# Substitution effects in a two-helix minibinder against a mycobacterial zinc-ribbon protein

The target is a zinc-ribbon domain-containing protein from the Mycobacterium simiae complex; the chain used here may be one domain of it. The binder is a 67-residue minibinder.

Target sequence: MSTEQPSDGNSLVDQYPEIAWEWDSKLNHPLTANMITPGSKRKVGWVCSTCEHKWQARVNSRTRGGHRCPACGRRAAGKAKSAPRPGESLAEMLPEVAAEWHPTLNGDLTPYDVGISSNKRVWWLCRSCGNEWQIQVSNRRHGAACKKCASKAMTIPKPGNG

Starting binder sequence: NSYEKRLLAQLERMLRQFRRMMKDMKKNGASPEAMEEAALKYLILQRMKQKLMKARAERKAREAAQQ

Here is the predicted structure of the unmutated complex.
Amino acid sequence: MSTEQPSDGNSLVDQYPEIAWEWDSKLNHPLTANMITPGSKRKVGWVCSTCEHKWQARVNSRTRGGHRCPACGRRAAGKAKSAPRPGESLAEMLPEVAAEWHPTLNGDLTPYDVGISSNKRVWWLCRSCGNEWQIQVSNRRHGAACKKCASKAMTIPKPGNG
Amino acid sequence: NSYEKRLLAQLERMLRQFRRMMKDMKKNGASPEAMEEAALKYLILQRMKQKLMKARAERKAREAAQQ
């Protein structure tokens, strides 16, 4: 345990445990979330508990400023601006690929919110082995698949272009 | 109220999961750094639970005082 802890009850962990959960321990080493107060202006690393995006922000911007993961924010904004036309969503055009859309790591973004050519990097969950990975939607359209399943066998000719 | 009950149940499950994981990590010779990270995560979950339970207790005390 580090000897540089705030007094009891005053640490980020004590007052904002939900934010402390997102502390990037590897980047911030040797500083830990129980060594810092919520009002600190120190810029530290974070890992989003929803999408695993890494970013840096001052502690007080997270606590008092209420700032959250910027990637989740961009995804929400892009969802509104780049919605596919009716019938052209990933879910509608490539349902087998959409079935591997990660259920929890993509925030508010769903397979109905992107087209098959989207450049958005999103999280996938392999139905065969449970591997979780992130790649662009367009790469999945072109046959990119779970790396763990692919590494177990030689790649066989991919399905035709869709 | 039903949201609070579901969240409390989830936190209790996570605390049990982390206790089991840390016991297994210790038996398997996990590095001190891995043990410290797990212990900090466990502490964070305890604080989440404590915060929720404090809010519930304060609500019940107000209700009792109002009779």

No laboratory measurement stands behind this note: the structures are computed models, and each effect is called from a structure prediction model's own confidence in the interface.

In the starting model, the binder's helix 2 supplies most of the interface. Its residues I44, L45, K41 and M48 surround the target's W21, a large aromatic side chain on a helix. I44 also reaches V13, P17 and A20, while L43 touches V13. Charged and polar groups frame this greasy patch: binder R47 forms a salt bridge with target D14, K51 forms one with E18 and hydrogen-bonds to the backbone of Q15, and E37 hydrogen-bonds to S25. L40 lies against T32 and N34 in a target loop. From the binder's helix 1, M14 and F18 also rest on W21.

Each mutant below is built from the best design so far and compared with it.

## 1. L40Y/K41R/R47V

This mutant carries three substitutions in helix 2 and is predicted to destabilize the complex. Y40 leaves T32 and N34 for the target's W23 and A33. R41 stays on W21 and adds a hydrogen bond to its backbone. V47 still touches V13, D14 and P17, but it cannot keep the salt bridge with D14. Elsewhere, L43 loses V13, and K51 loses both its bond to the Q15 backbone and its salt bridge with E18. The lost charge pairs probably contribute, though the three substitutions cannot be separated. The starting design remains the best design so far.

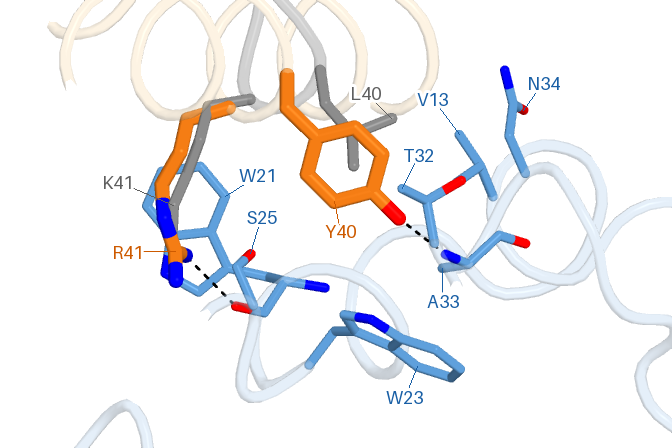
Close-up of L40Y/K41R, with the old side chains in gray, the new ones in orange and target residues including W21, W23, A33 and N34 in blue. Throughout, dashed lines are the polar contacts of just the one model drawn; the text goes by what most predictions agree on, which may be fewer bonds.

## 2. E36D/L45I/R47H

With these three helix 2 substitutions together, the complex is predicted to be destabilized. D36 gains a hydrogen bond to target H29 and contact with T32, where E36 has no steady partner. I45 remains on W21. H47 keeps V13 and D14, bonding to the D14 backbone, but gives up P17 and the salt bridge. The binder also shifts: E33 reaches H29 and L40 moves from N34 to W23 and A33, while M14 and F18 both come away from W21. Poorer cover over that tryptophan may outweigh the new contacts. None of the three is carried forward.

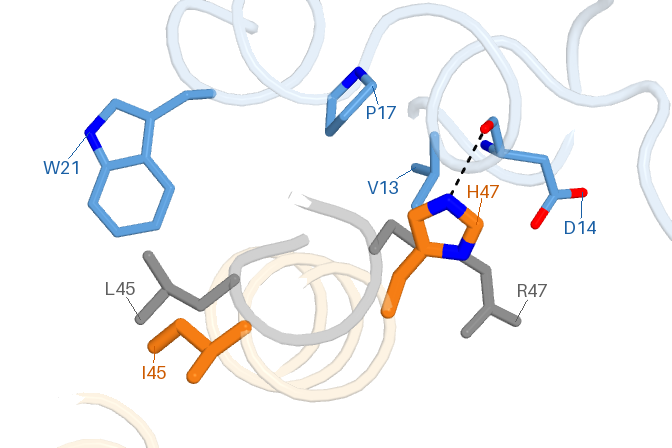
Close-up of R47H/L45I beside target residues V13, D14, P17 and W21.

## 3. S2L

The substitution S2L, near the start of helix 1, is predicted to leave the stability of the complex about the same. Neither the small polar serine nor the larger, greasy leucine has a steady contact with the target in these models, which fits the absence of a clear effect. The best design so far keeps S2.

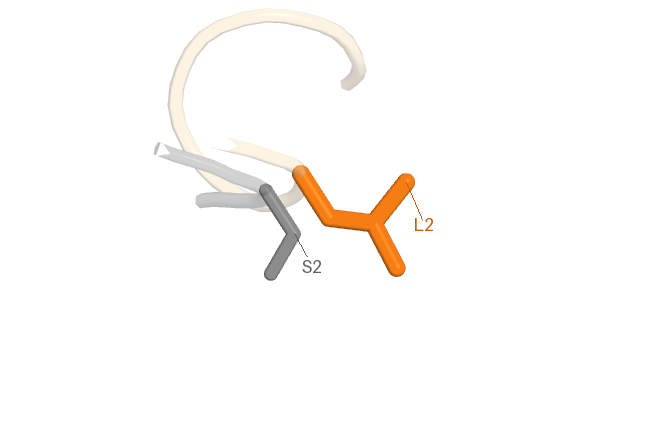
Close-up of S2L, where no target residue is close enough to be drawn.

## 4. F18S/K41N/L45I

This mutant combines one substitution in helix 1 with two in helix 2, and it is predicted to strongly destabilize the complex. All three original side chains rest on the target's W21. The model finds no reliable placement for the mutant, so its new contacts cannot be read. A likely factor is the loss of nonpolar surface against the tryptophan, since serine is small and polar where phenylalanine is large and aromatic, but no single substitution can be blamed. The best design so far stands.

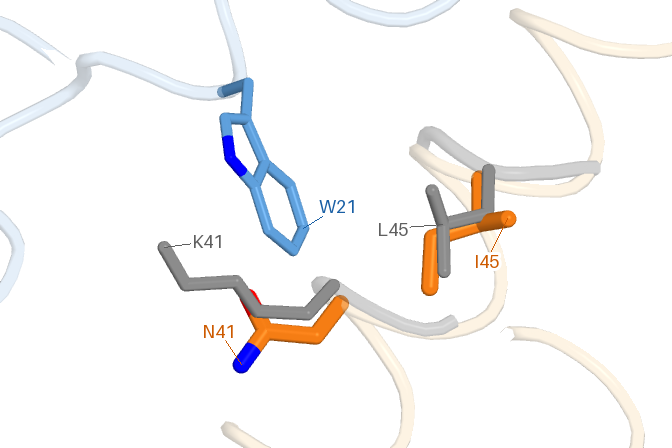
Close-up of K41N/L45I beside target residue W21.

## 5. Q10G

Q10G, in helix 1, is predicted to have no clear effect on the stability of the complex. Q10 has no steady contact with the target, and neither does G10. Glycine usually makes a helix more flexible, yet no cost shows here. The substitution is not carried forward.

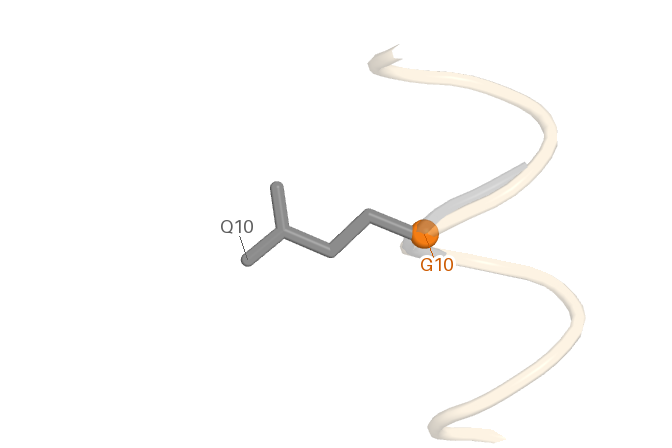
Close-up of Q10G, with the old binder laid onto the new model and no target residue close enough to be drawn.

## 6. L40Y/I44A/K51T

These three helix 2 substitutions are together predicted to strongly destabilize the complex. Before the change, L40 meets T32 and N34, I44 touches V13, P17, A20 and W21, and K51 pairs with E18, bonds to the Q15 backbone and lies against P17. Afterwards the binder has no dependable position in the model. The mutant removes much of the nonpolar bulk at position 44 and the positive charge at position 51, either of which could plausibly hurt. All three original residues stay.

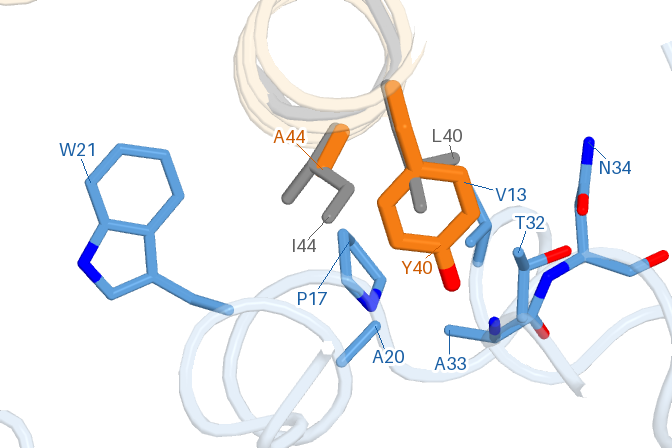
Close-up of I44A/L40Y, with the mutant laid onto the earlier model, beside target residues including V13, P17, A20, W21 and N34.

## 7. M48V

M48V, in helix 2, is predicted to strongly destabilize the complex. M48 lies across the target's P17, E18 and W21. With V48, the predicted arrangement is too uncertain to give contacts. Valine is shorter and branched, so it probably cannot cover the same surface as the long, flexible methionine. M48 is retained.

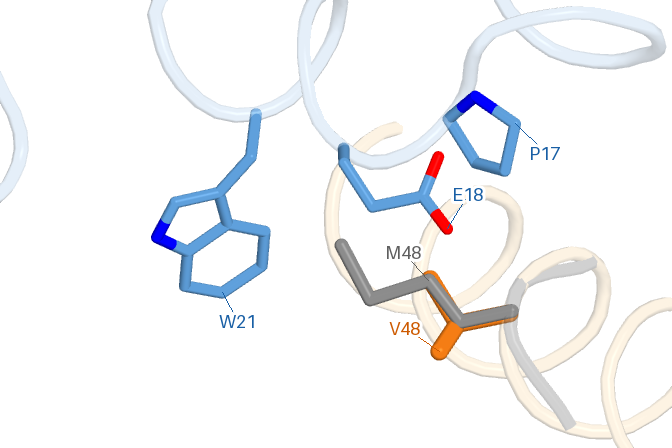
Close-up of M48V beside target residues P17, E18 and W21.

## 8. L45A

L45A, again in helix 2, is predicted to destabilize the complex. L45 sits against W21, whereas A45 only grazes it. Alanine offers much less nonpolar surface, which is the simplest explanation for the loss. The best design so far keeps its leucine.

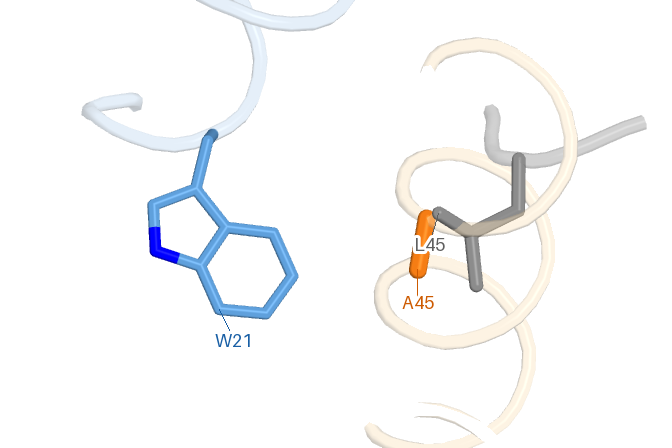
Close-up of L45A beside target residue W21.

## 9. I44V

I44V is predicted to destabilize the complex. The new valine touches the same four target residues as isoleucine did: V13, P17, A20 and W21. The only listed loss is elsewhere, where L40 comes away from N34. Valine is one carbon smaller, so it may fill the pocket less completely even with the same neighbors. I44 stays.

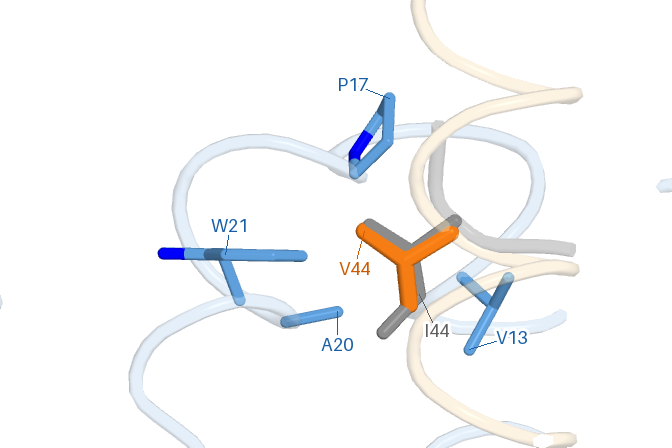
Close-up of I44V beside target residues V13, P17, A20 and W21.

## 10. L40H/R47K/K54E

This helix 2 mutant is predicted to strongly destabilize the complex. L40 starts against T32 and N34, R47 lies on V13, D14 and P17 with a salt bridge to D14, and K54 has no steady partner. The model does not place the mutant with confidence. R47K keeps the positive charge, so loss of charge at position 47 cannot be the explanation; the more polar histidine at position 40 may contribute. The combination is dropped.

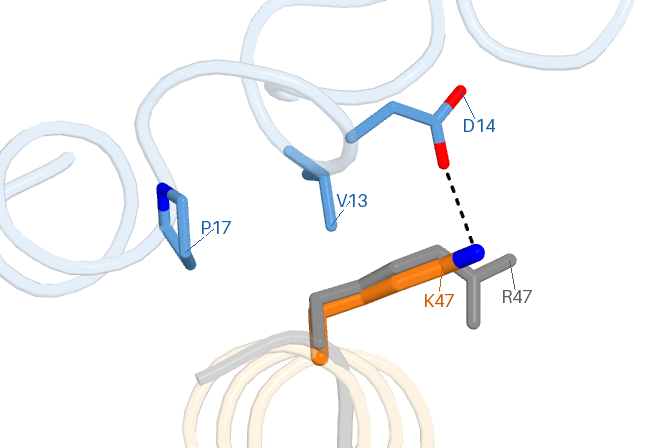
Close-up of R47K beside target residues V13, D14 and P17.

## 11. M48F

At position 48, M48F is predicted to strongly destabilize the complex. The methionine it replaces covers P17, E18 and W21, and no trustworthy contacts emerge for F48. Phenylalanine is nonpolar too, so greasiness alone does not seem to be enough; its rigid ring may fit worse than a flexible chain. Methionine remains in the best design so far.

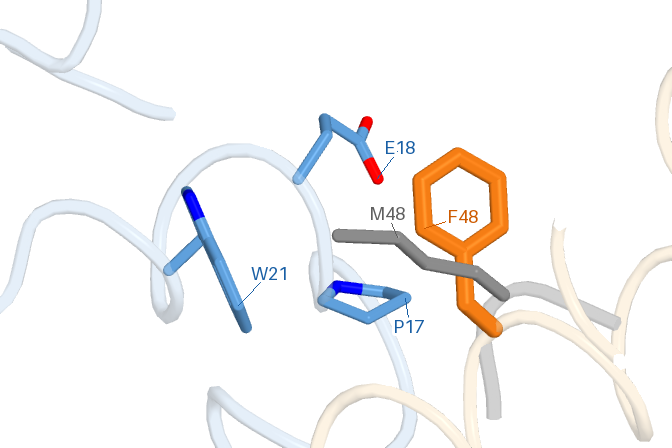
Close-up of M48F beside target residues P17, E18 and W21.

## 12. L40M/L45F/R47M

This mutant, with three nonpolar replacements in helix 2, is predicted to strongly destabilize the complex. L40 lies on T32 and N34, L45 on W21, and R47 on V13, D14 and P17 while pairing with D14. The mutant's own contacts are unresolved. R47M removes the positive charge facing D14, a plausible part of the cost, but the effects of the other two cannot be isolated. The starting design is still the best design so far.

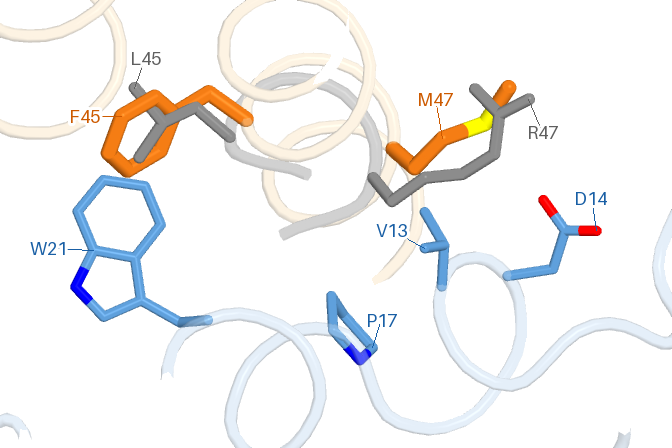
Close-up of R47M/L45F, with the mutant laid onto the earlier model, beside target residues V13, D14, P17 and W21.

## 13. E37S

E37S, in helix 2, is predicted to destabilize the complex. E37 hydrogen-bonds to the target's S25 and lies against it, while S37 scarcely reaches that residue. The binder shifts, bringing E33 against H29, but this does not make up the difference. Serine's shorter side chain probably accounts for the lost bond. E37 is kept.

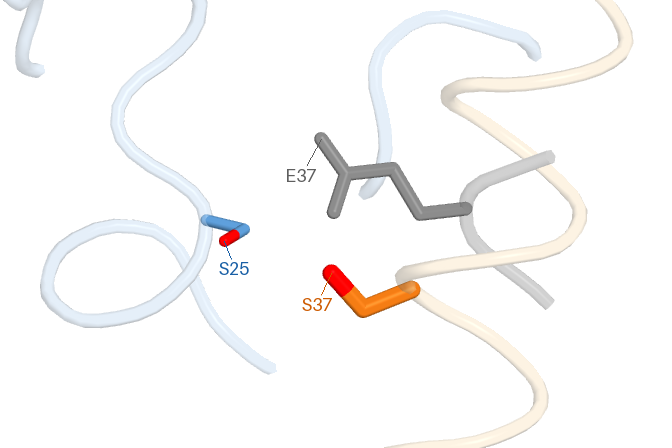
Close-up of E37S beside target residue S25.

## 14. K54R

K54R, toward the end of helix 2, is predicted to leave the complex about as stable as before. Both side chains are positively charged and neither has a steady target contact, so a neutral result is unsurprising. The substitution is not carried forward.

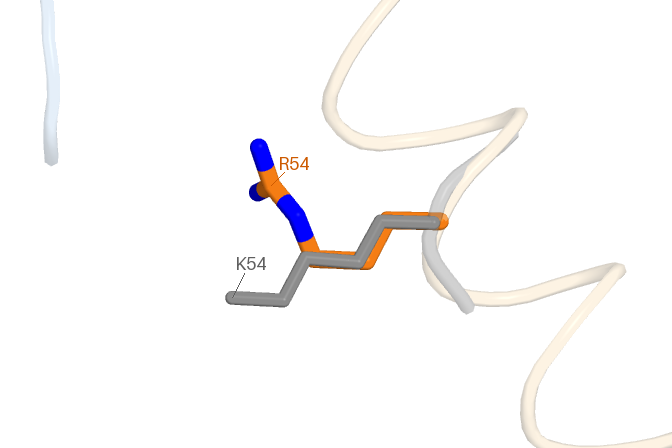
Close-up of K54R, where no target residue is close enough to be drawn.

## 15. S2L/Q10G/L52A

This mutant joins two helix 1 substitutions to L52A in helix 2, and it is predicted to stabilize the complex. The binder shifts so that L2 rests on the target's E96 and A99, N1 hydrogen-bonds to Y112, and Y3 lies against P111 and Y112. K51 loses its bond to the Q15 backbone. Neither G10 nor A52 touches the target. The added contacts at the start of the binder plausibly help, but S2L and Q10G are each neutral alone and L52A is untested alone, so the gain belongs to the combination. All three are carried forward in the new best design so far.

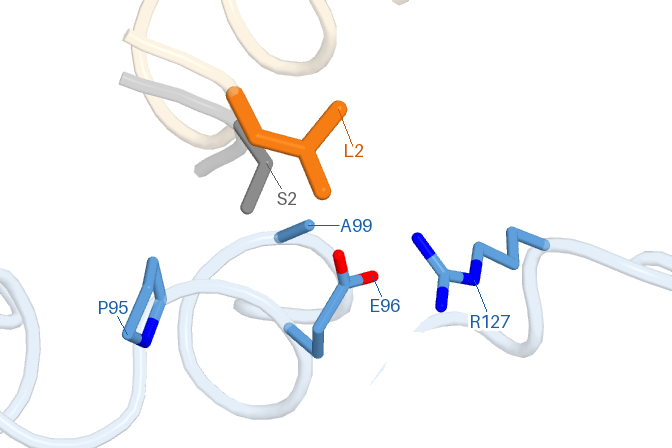
Close-up of S2L, with the old binder laid onto the new model, beside target residues P95, E96, A99 and R127.

## 16. L40A

L40A, added to the new best design so far, is predicted to strongly destabilize the complex. In this background L40 lies against N34 alone. The model gives no dependable arrangement with A40. Alanine's smaller nonpolar surface is a likely reason, although one modest contact hardly explains so large an effect. L40 stays.

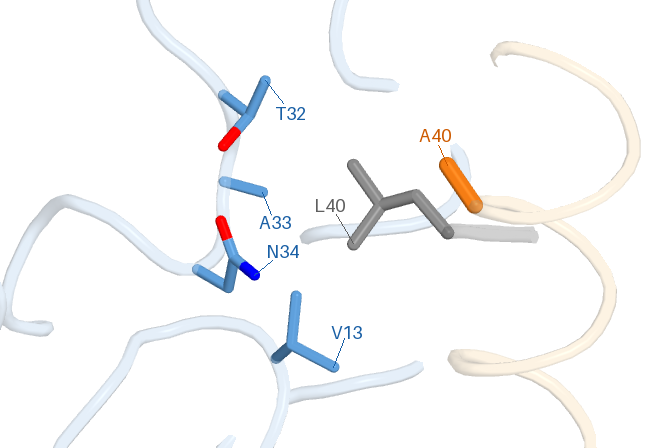
Close-up of L40A beside target residues V13, T32, A33 and N34.

## 17. L2V/L7K/L11Y

These three helix 1 substitutions are together predicted to destabilize the complex. L2 rests on E96 and A99, L7 on P103, and L11 lightly touches P103 and T104. V2, K7 and Y11 all lack steady target contacts, and N1 and Y3 also lose theirs with P111 and Y112. Replacing a greasy leucine with charged lysine beside a proline is a plausible weakness, but the shares are unknown. The three leucines remain.

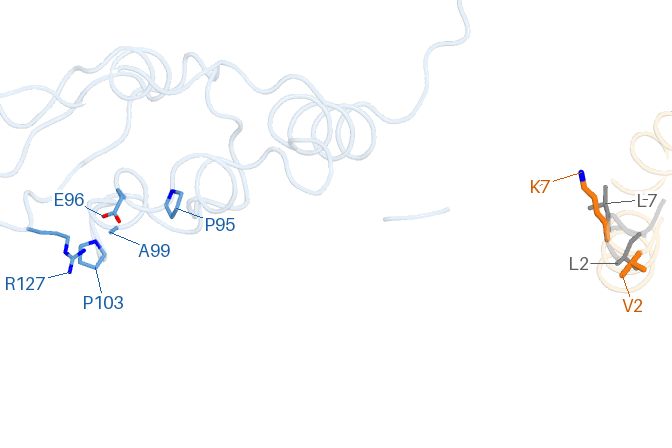
Close-up of L2V/L7K beside target residues P95, E96, A99, P103 and R127.

## 18. R6A

R6A, in helix 1, is predicted to stabilize the complex. R6 lies against the target's A99 and R127; A6 keeps A99 and leaves R127. Around it, L2 also reaches P95, E4 hydrogen-bonds to Y112, and K41 bonds to the backbone of W21. Removing one of two neighboring positive charges may ease repulsion. R6A is carried forward.

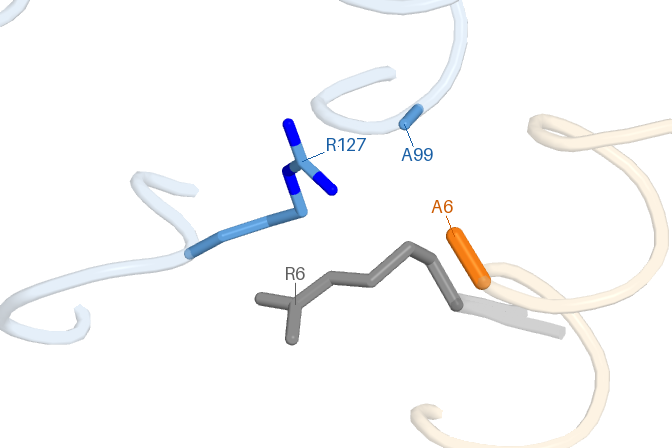
Close-up of R6A beside target residues A99 and R127.

## The final design

The overall best is the starting design with S2L, R6A, Q10G and L52A. It is predicted to be strongly stabilized relative to the start, with a confidently modelled interface.

Final binder sequence: NLYEKALLAGLERMLRQFRRMMKDMKKNGASPEAMEEAALKYLILQRMKQKAMKARAERKAREAAQQ

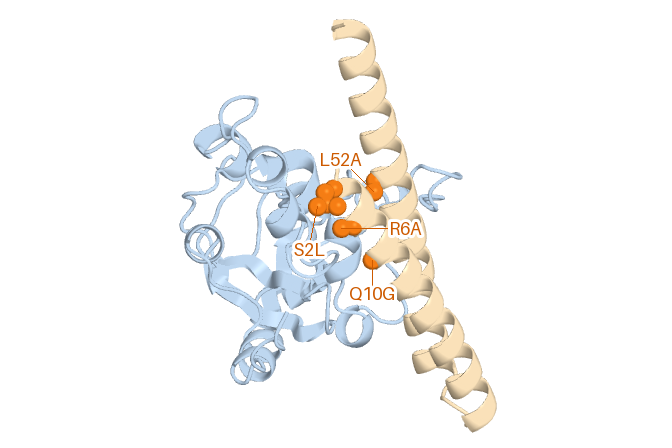
The whole final complex, with the target in pale blue, the binder in pale orange and the side chains that differ from the start as orange spheres.

## What this target wants from a binder

The predictions favor a nonpolar helix face built around the target's W21. On the binder, position 44 favors isoleucine: even valine is predicted to cost stability. Position 45 favors leucine over alanine, and the mutants with isoleucine or phenylalanine there also fare worse, though always alongside other changes. Position 48 favors methionine, since both a shorter branched chain and a rigid aromatic one are predicted to be strongly destabilizing. Position 40 needs more than alanine; tyrosine, histidine and methionine appear only in destabilized combinations, so leucine is the safest choice.

Around that face, polar partners matter. E37 suits S25, and shortening it to serine is predicted to hurt. R47 faces D14 and K51 faces E18, so positive charge is sensible at both, but these positions are changed only in combinations, and one of those keeps the charge at 47 and still fails to hold a confident model. K41 and F18, both on W21, are likewise best kept, with the same doubt.

At the start of the binder, the predictions favor greasy residues at positions 2, 7 and 11 near P95, A99 and P103, with Y3 and E4 meeting Y112. A small, uncharged residue at position 6 is favored beside A99 and R127. S2L shows no benefit by itself, so its value may depend on how the whole binder sits. Positions without target contact, such as 10 and 54, tolerate the single changes tried. The main things to avoid are trimming the side chains around W21 and assuming that any nonpolar replacement will do.